The target was a polymerase nucleotidyl transferase domain-containing protein from Brevundimonas: MNREGLVEALRSFEQKLTREGIEHMYLFGSFARDEATELSDIDLAFDVLPEFEMKFSLIDQARIRRELSAELNRKIDFVERSYLRPRIGASAATDMIRIF

The starting design was a 94-residue minibinder: SERYRRFRDYLEKNKIPVRALSEEEQEERFLEGEGFLENLFEEDAAASFRRFLRENGAVVLSAEEAEDYINDLKQLDGERREQEFFKLMAYLLQ

Modelled complex:
């Protein structure tokens, strides 16, 4: 699956994920740089809708991660964007592609 | 407990509804959750967590979902970990 195919597939989840509390989703890492291989994980970051901030939990995050992994048949890294910046630095954040 | 009092404040401040359980029942379930939090780094933490959720009538997580939750919680600092624990307990009591 190439980058463009992945982005289109991820956009198809927008309505479902928005109902579950996801405001925006971003692709980063090797897929976003168009450098992915058959072994690459899919790296996703997300923002939570303001009305879900105190209700959206790590349980919800784990369920969505597993659902996306099953649908895409690939290991998913699915992390909140605000948590991500300390982990990956500013340069990696500039590679992000907004899915929705 | 002090943490339980902070949990009650969290529910009130954020206007989070909970089931009609007595205060004694709510505190008892919270203390069971604290037991899992105290054992977070144990080898069987994910299995114990799944059992805890099932015994409290919550939606059953897969083994993989439980492992993900436990691993994510381990990586948080103390304040963020407590906040996520409160979200878990609020979820269980709804």
């Amino acid at each position: 699956m190439n980058r463009e195919g992945l982005v289109e597939a991820l956009r198809s989840f927008e309505q479902k994920l928005t109902r579950e509390g996801i405001e925006h989703m971003y692709l980063f890492g090797s897929f976003a740089r168009d450098e992915a291989t058959e072994l690459s994980d899919i790296d996703l970051a997300f923002d939570v809708l303001p009305e879900f901030e105190m209700k959206f939990s790590l349980i919800d995050q784990a369920r969505i991660r597993r659902e996306l992994s099953a649908e895409l048949n690939r290991k998913i890294d699915f992390v909140e964007r605000s948590y991500l910046r300390p982990r990956i630095g500013a340069s990696a954040a500039t590679d992000m592609i907004r899915i929705f | 407990s002090e943490r339980y009092r902070r949990f009650r404040d969290y529910l009130e401040k954020n206007k989070i509804p909970v089931r009609a359980l007595s205060e004694e029942e709510q505190e008892e379930r919270f203390l069971e959750g604290e037991g899992f939090l105290e054992n977070l780094f144990e080898e069987d933490a994910a299995a114990s967590f799944r059992r805890f959720l099932r015994e409290n009538g919550a939606v059953v997580l897969s083994a993989e979902e439980a492992e993900d939750y436990i691993n994510d919680l381990k990586q948080l600092d103390g304040e963020r970990r407590e906040q996520e624990f409160f979200k878990l307990m609020a979820y269980l009591l709804q």

The site centered on a target helix bearing a hydrophobic patch, L58, I59 and A62, followed by the positively charged R63, R65 and R66. Binder helix 4 met both parts, while helix 5 touched the target stretch from E53 to L58 and helix 1 reached target M54. Below, residues belong to the binder unless labeled as the target's. All structures and binding effects were computed, not measured, so read each as a prediction.

The first step combined Y10->R, Q83->Y and K87->H. Y10 had hydrogen-bonded to the backbone of target M54, a residue Q83 only grazed. K87 had bonded to the backbone of target E53 and F56 while lying against target M54 and S57. The predicted call was reduced binding. The variant could not be placed reliably, so its contacts were unknown, though histidine may have been too short to keep lysine's backbone bonds.

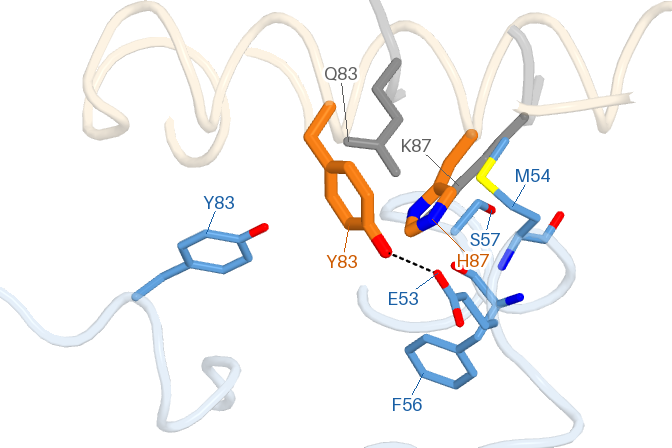
K87->H and Q83->Y near target E53, M54 and F56, with old side chains gray, new ones orange and target residues blue. Throughout, dashed lines are the polar contacts of just the one model drawn; the text follows the consensus of the predictions, so the two can differ.

Again from the starting design came a single swap, R80->Q, in helix 5, where the arginine had brushed target E80 and Y83. Predicted affinity rose, and the variant became the best design so far. Q80 rested against target Y83, suggesting that a shorter, neutral side chain settled more easily beside that ring.

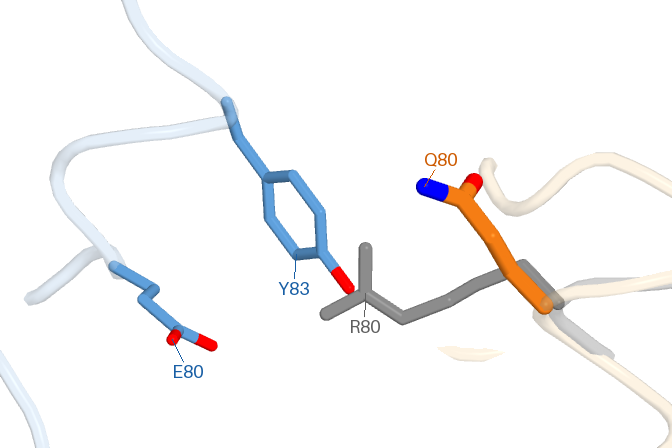
R80->Q beside target E80 and Y83.

Next came E65->D, Y69->F and D72->N, all in helix 4. E65 had touched target A62, R63 and R66, and Y69 had covered target L58 and I59. D72 had touched target L58, hydrogen-bonded to target Q61 and formed a salt bridge with target R65. The set was predicted to be affinity-reducing and was dropped. D65 paired with target R65 and R66, and F69 kept tyrosine's partners, but N72 retained only target L58 and D68 lost its bridge to target R66. The new charge pairs may not have repaid those losses, or phenylalanine may have fitted less well.

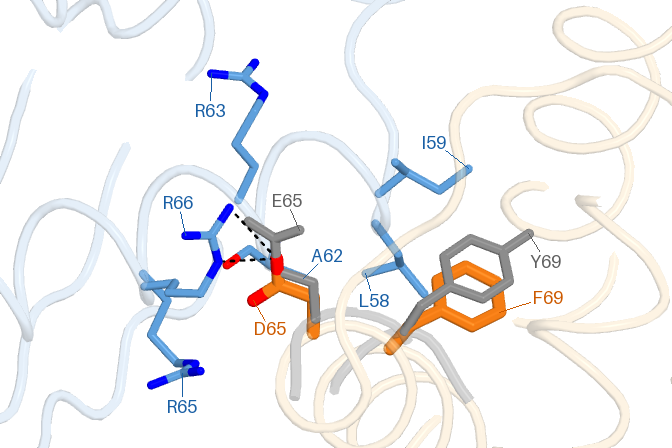
E65->D and Y69->F with target L58, I59, R65 and R66.

The following step tried L61->Q, E65->L and D72->W. Loop residue L61 had leaned on target I59, while E65 had lain against target R63 and R66 and D72 had bridged to target R65. In the model, this looked like a far worse binder than the best design so far. No dependable complex emerged. Replacing acids with hydrophobic groups plausibly suited the arginine-rich surface poorly.

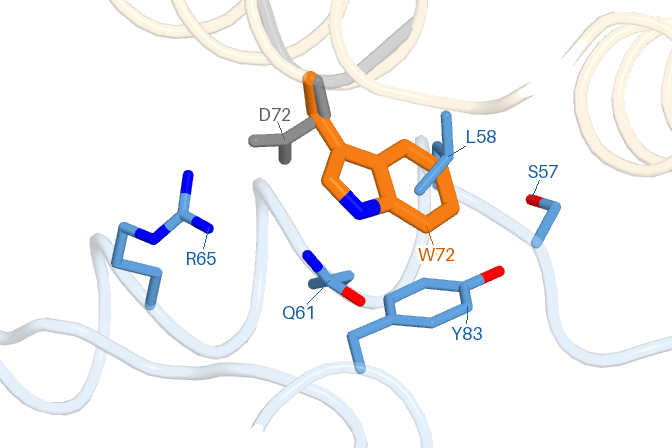
D72->W, laid onto the earlier design's pose, near target L58, Q61 and R65.

I16->Y, L61->V and D68->W followed. I16 had no lasting target contact, L61 had touched target I59, and D68 had sat on target A62 while bridging to target R65 and R66. The prediction called for weaker binding. Y16 gained a hydrogen bond to the backbone of target M54, but V61 hardly reached target I59, and W68 lay against the arginines without offsetting their charge. The lost salt bridges were a likely cost.

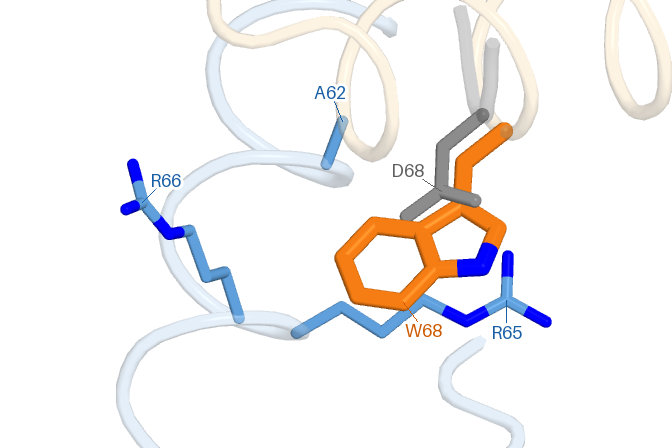
D68->W among target A62, R65 and R66.

Another step made I16->L, F36->V and S48->A, in a loop, helix 2 and helix 3 respectively. None of the old residues had touched the target consistently. Computed affinity fell relative to the best design so far. The new residues made no steady contact either, so the interface did not explain the result. Altered packing within the binder was one possibility.

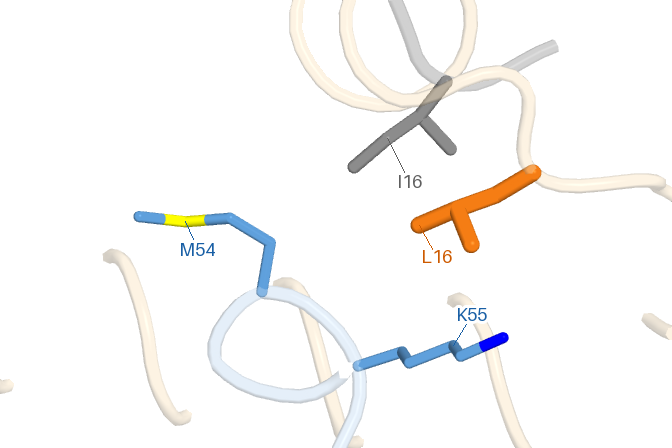
I16->L near target M54 and K55.

Y10->W, E65->W and D68->E came together. In the current model Y10 had only skimmed target M54, while E65 and D68 had lain against target A62 and the arginines. The computed verdict was affinity-reducing. Neither tryptophan found a new partner, and E68 kept the bridge to target R65 but lost target A62 and R66. Side-chain length may therefore have mattered at position 68, even with the charge preserved.

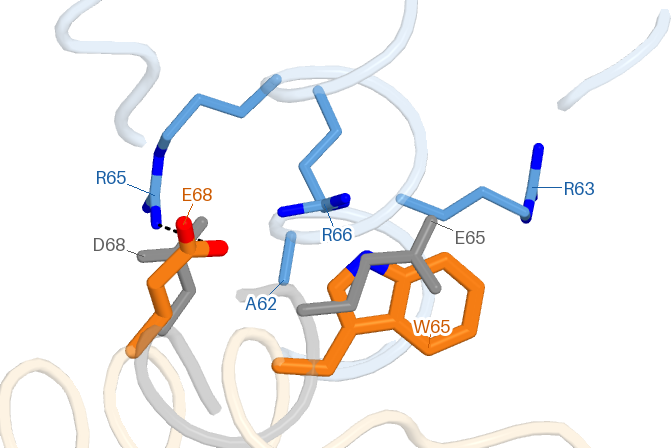
E65->W and D68->E facing target A62, R63, R65 and R66.

The next swaps were D72->A, L76->Y and E84->F. D72 had engaged target L58, Q61 and R65, and L76 had rested on target Y83. E84 had touched target L58 and hydrogen-bonded to its backbone. The variant was expected to be a much poorer binder, and its position on the target was uncertain. Removing polar groups while adding bulky rings may have disturbed the fit around target L58.

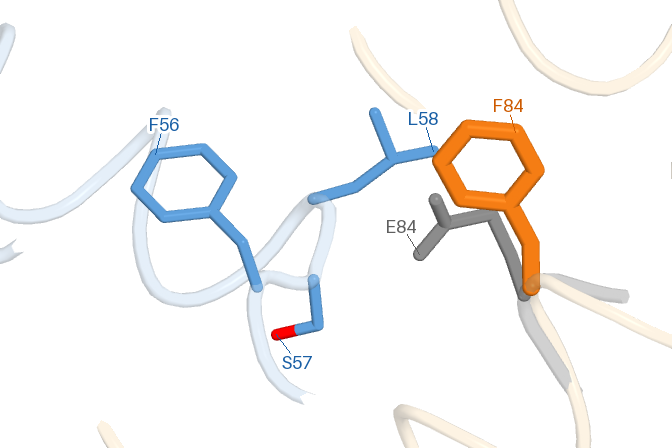
E84->F beside target F56, S57 and L58.

I16->V, L76->F and L88->W were then tried. I16 had lacked a steady partner, L76 had met target Y83 from a loop, and L88 in helix 5 had just reached target I59. The predicted call was sharply reduced binding. There was no trustworthy pose to inspect, so crowding by the larger aromatic side chains remained a guess.

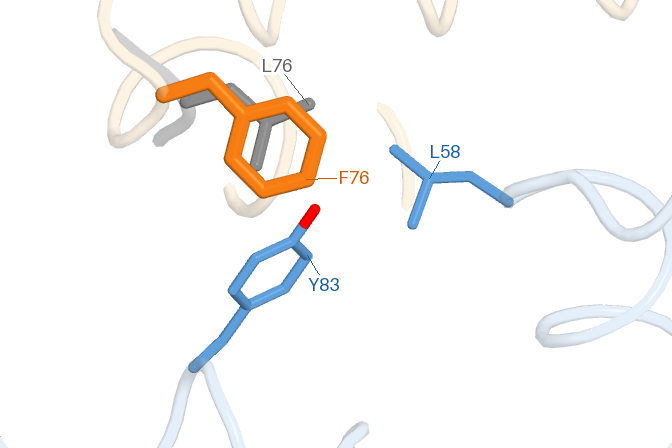
L76->F near target L58 and Y83.

A further step joined V59->W, E65->D and D72->Y. Loop residue V59 had touched target R63, as had E65, and D72 had made its polar contacts with target Q61 and R65. Predicted affinity fell steeply, and no binding arrangement could be assigned with confidence. Since D65 had earlier been compatible with a defined complex, the large rings were the likelier cause.

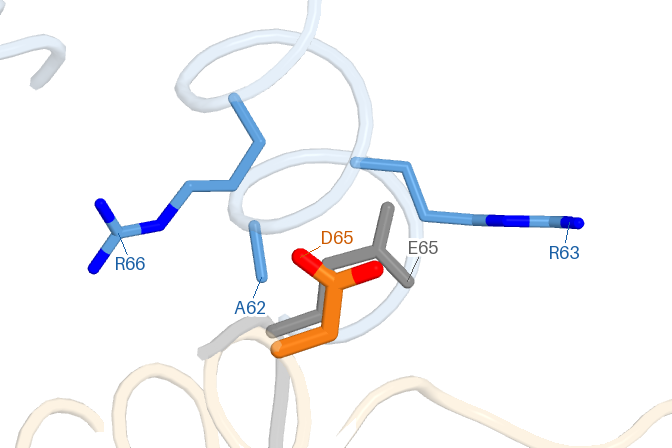
E65->D, superimposed on the earlier design's pose, with target A62, R63 and R66.

E64->L, E65->N and D68->N changed a cluster of acids on helix 4. All had contacted target R66, and D68 had also paired with target R65. The combination was modeled as strongly affinity-reducing and gave no reliable pose. Neutralizing the whole cluster probably left the target's arginines without enough opposing charge.

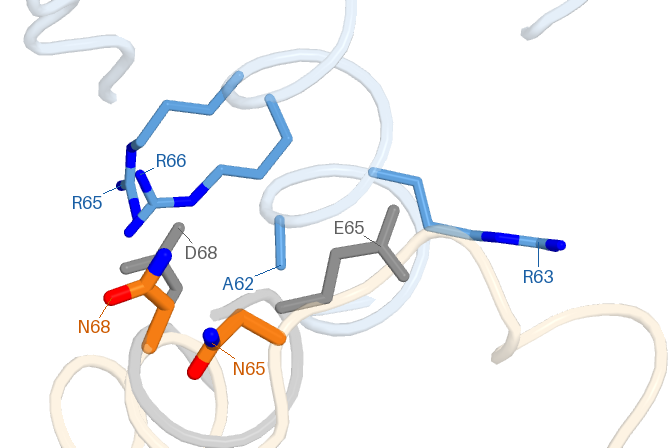
E65->N and D68->N, laid onto the earlier design's pose, near target R63, R65 and R66.

Then came L61->K, E64->D and D72->A. L61 had lain against target I59, E64 against target R66, and D72 against target L58, Q61 and R65. The model made this look like a far worse binder, and the R80->Q design remained the best so far. The new contacts could not be determined. A lysine near a positive surface and the shortening of position 72 could each have contributed.

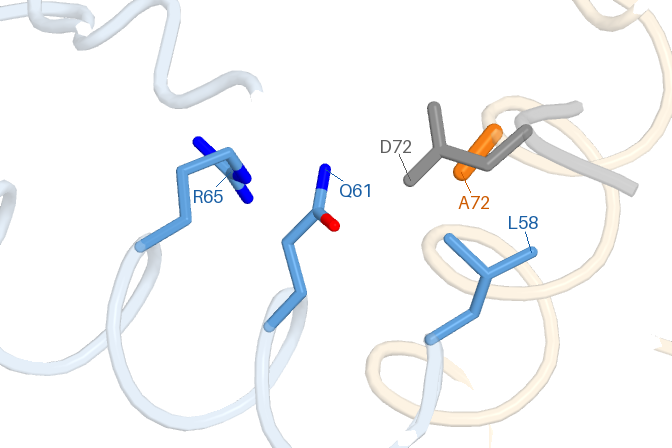
D72->A with target L58, Q61 and R65.

The next step brought V59->Q, E64->Q and Y69->I. V59 had touched target R63, E64 target R66, and Y69 target L58 and I59. The predicted call was enhanced binding, and all three swaps were carried forward. Q59 had no steady partner, while Q64 and I69 kept those of their predecessors. Elsewhere, E65 gained a salt bridge to target R63, L61 left target I59, and D68 left target A62. E84 gave up its backbone bond to target L58 and met target Y83, close to the like-charged target E80. A compact isoleucine may have let the helices seat differently, although its effect was not isolated.

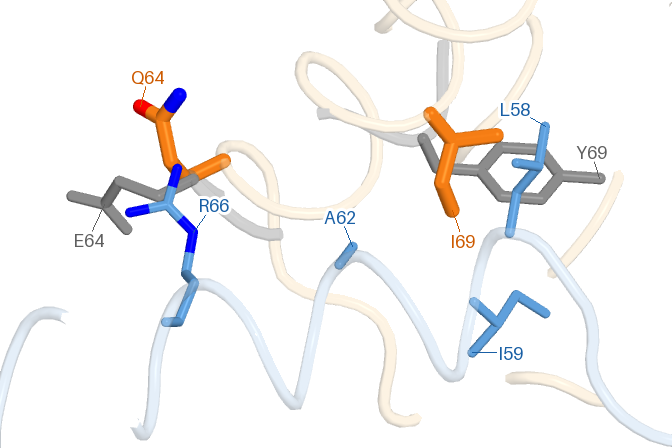
Y69->I and E64->Q with target L58, I59, A62 and R66.

On that background, Q64->E restored the original glutamate, alongside E65->D and D72->N. Q64 had rested on target R66, E65 had bridged to target R63, and D72 to target R65. Modeled affinity rose, making this the best design so far. E64 now paired with target R65, and D65 with target R66, which D68 released as it regained target A62. N72 kept target L58 and the hydrogen bond to target Q61. The same swaps at 65 and 72 had lost when combined with Y69->F, so their value apparently depended on their neighbors, or had been masked by the phenylalanine.

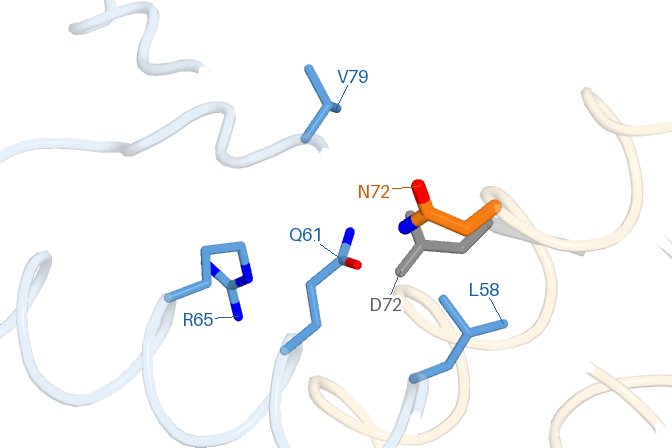
D72->N beside target L58, Q61 and R65.

I69->F was then made alone. The isoleucine had nestled against target L58, I59 and A62. The swap was predicted to be strongly affinity-reducing, so I69 stayed. F69 still touched target L58 and I59 but missed target A62. Hydrogen bonds from N72 to target Q61 and from Q75 to target R87 disappeared, although E84 regained its backbone bond. The rigid ring probably shifted helix 4, a reminder that two hydrophobic side chains of different shape are not interchangeable.

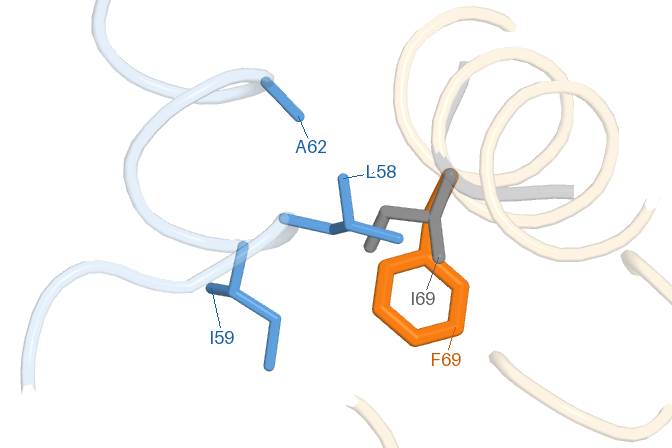
I69->F against target L58, I59 and A62.

Y10->L, Q75->K and Q83->K came next. Y10 had hydrogen-bonded to the backbone of target M54, Q75 had bonded to target R87, and Q83 had grazed target M54. This looked like a better binder in the model and became the best design so far. L10 lay against target M54, and K83 formed a salt bridge with target E53. Those contacts presumably outweighed placing K75 near the like-charged target R87, along with I69 losing target A62 and N72 losing its bond to target Q61.

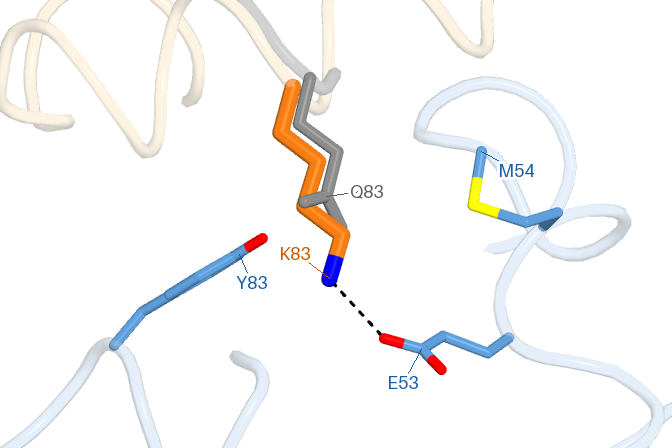
Q83->K near target E53, M54 and Y83.

That design received L10->F, L53->Y and L73->Y. L10 had touched target M54 and L73 target L58, while L53 in helix 3 had no regular partner. The predicted call was weaker binding, and the leucines stayed. F10 and Y73 kept the same partners and Y53 reached target I59, but N72 lost target L58 and E84 lost target Y83. Despite some other gains nearby, the rings may have displaced a better fit.

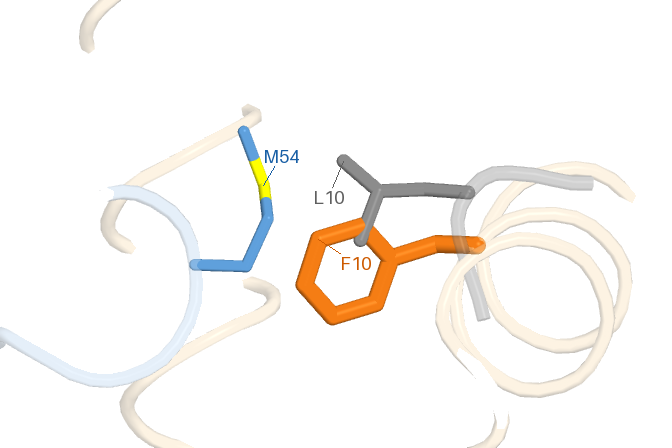
L10->F beside target M54.

Another step combined N72->L, K83->H and L88->I. N72 had touched target L58, K83 had paired with target E53, and L88 had covered target L58 and I59. Expected affinity fell relative to the best design so far. L72 touched target L58 and Q61, and H83 hydrogen-bonded to target E53 while K87 took over the salt bridge. I88 only skimmed target S57 and I59, and D68 lost target A62 as I69 regained it. Looser packing at position 88 was a plausible cause, though the swaps were not separated.

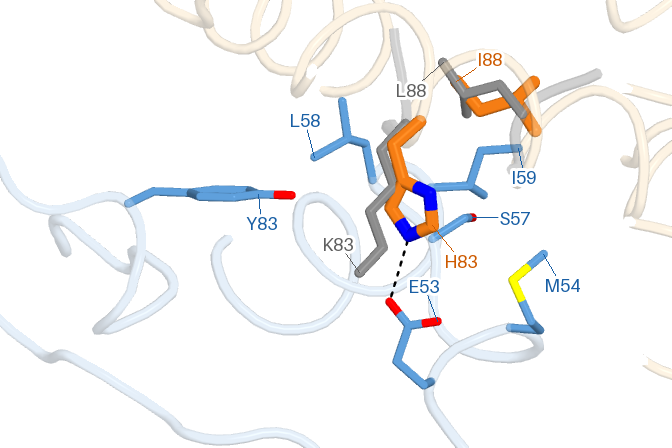
K83->H and L88->I with target E53, S57, L58 and I59.

The overall best design carried Y10->L, V59->Q, E65->D, Y69->I, D72->N, Q75->K, R80->Q and Q83->K. It had a confidently modeled interface and was predicted to bind far better than the start.

Its sequence was: SERYRRFRDLLEKNKIPVRALSEEEQEERFLEGEGFLENLFEEDAAASFRRFLRENGAQVLSAEDAEDIINNLKKLDGEQREKEFFKLMAYLLQ

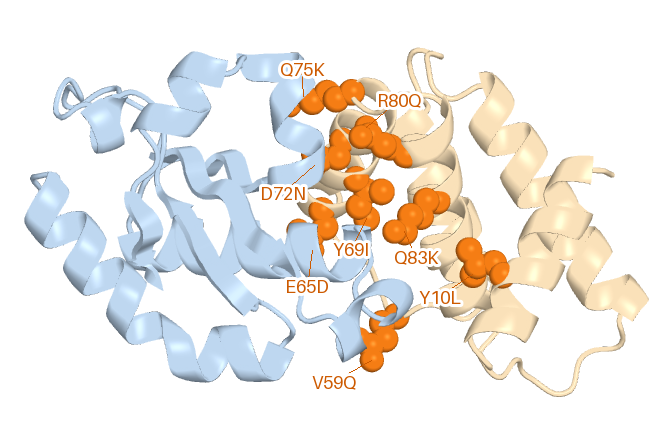
The whole final complex, with the target pale blue, the binder pale orange and side chains that differ from the start as orange spheres.

For this target, the predictions favored a largely aliphatic center, with I69, L73 and L88 over the patch formed by target L58 and I59, flanked by N72, E84 and Y91. Isoleucine over phenylalanine at 69 was one of two preferences shown by a single swap. The other was glutamine over arginine at 80, which joined L76 against target Y83.

Opposite target R65 and R66, the predictions favored acids at 64, 65 and 68, with aspartate at the latter two. In that setting, a small neutral amide sufficed at 72. At the other end, they favored L10 against target M54, K83 paired with target E53, and K87 reaching the backbone of target E53 and F56, though the evidence for all of these came from grouped swaps.

The predictions argued against neutralizing the acidic cluster all at once and against adding bulk merely to gain contact. Every variant that introduced phenylalanine, tyrosine or tryptophan fared worse, although most carried other swaps as well.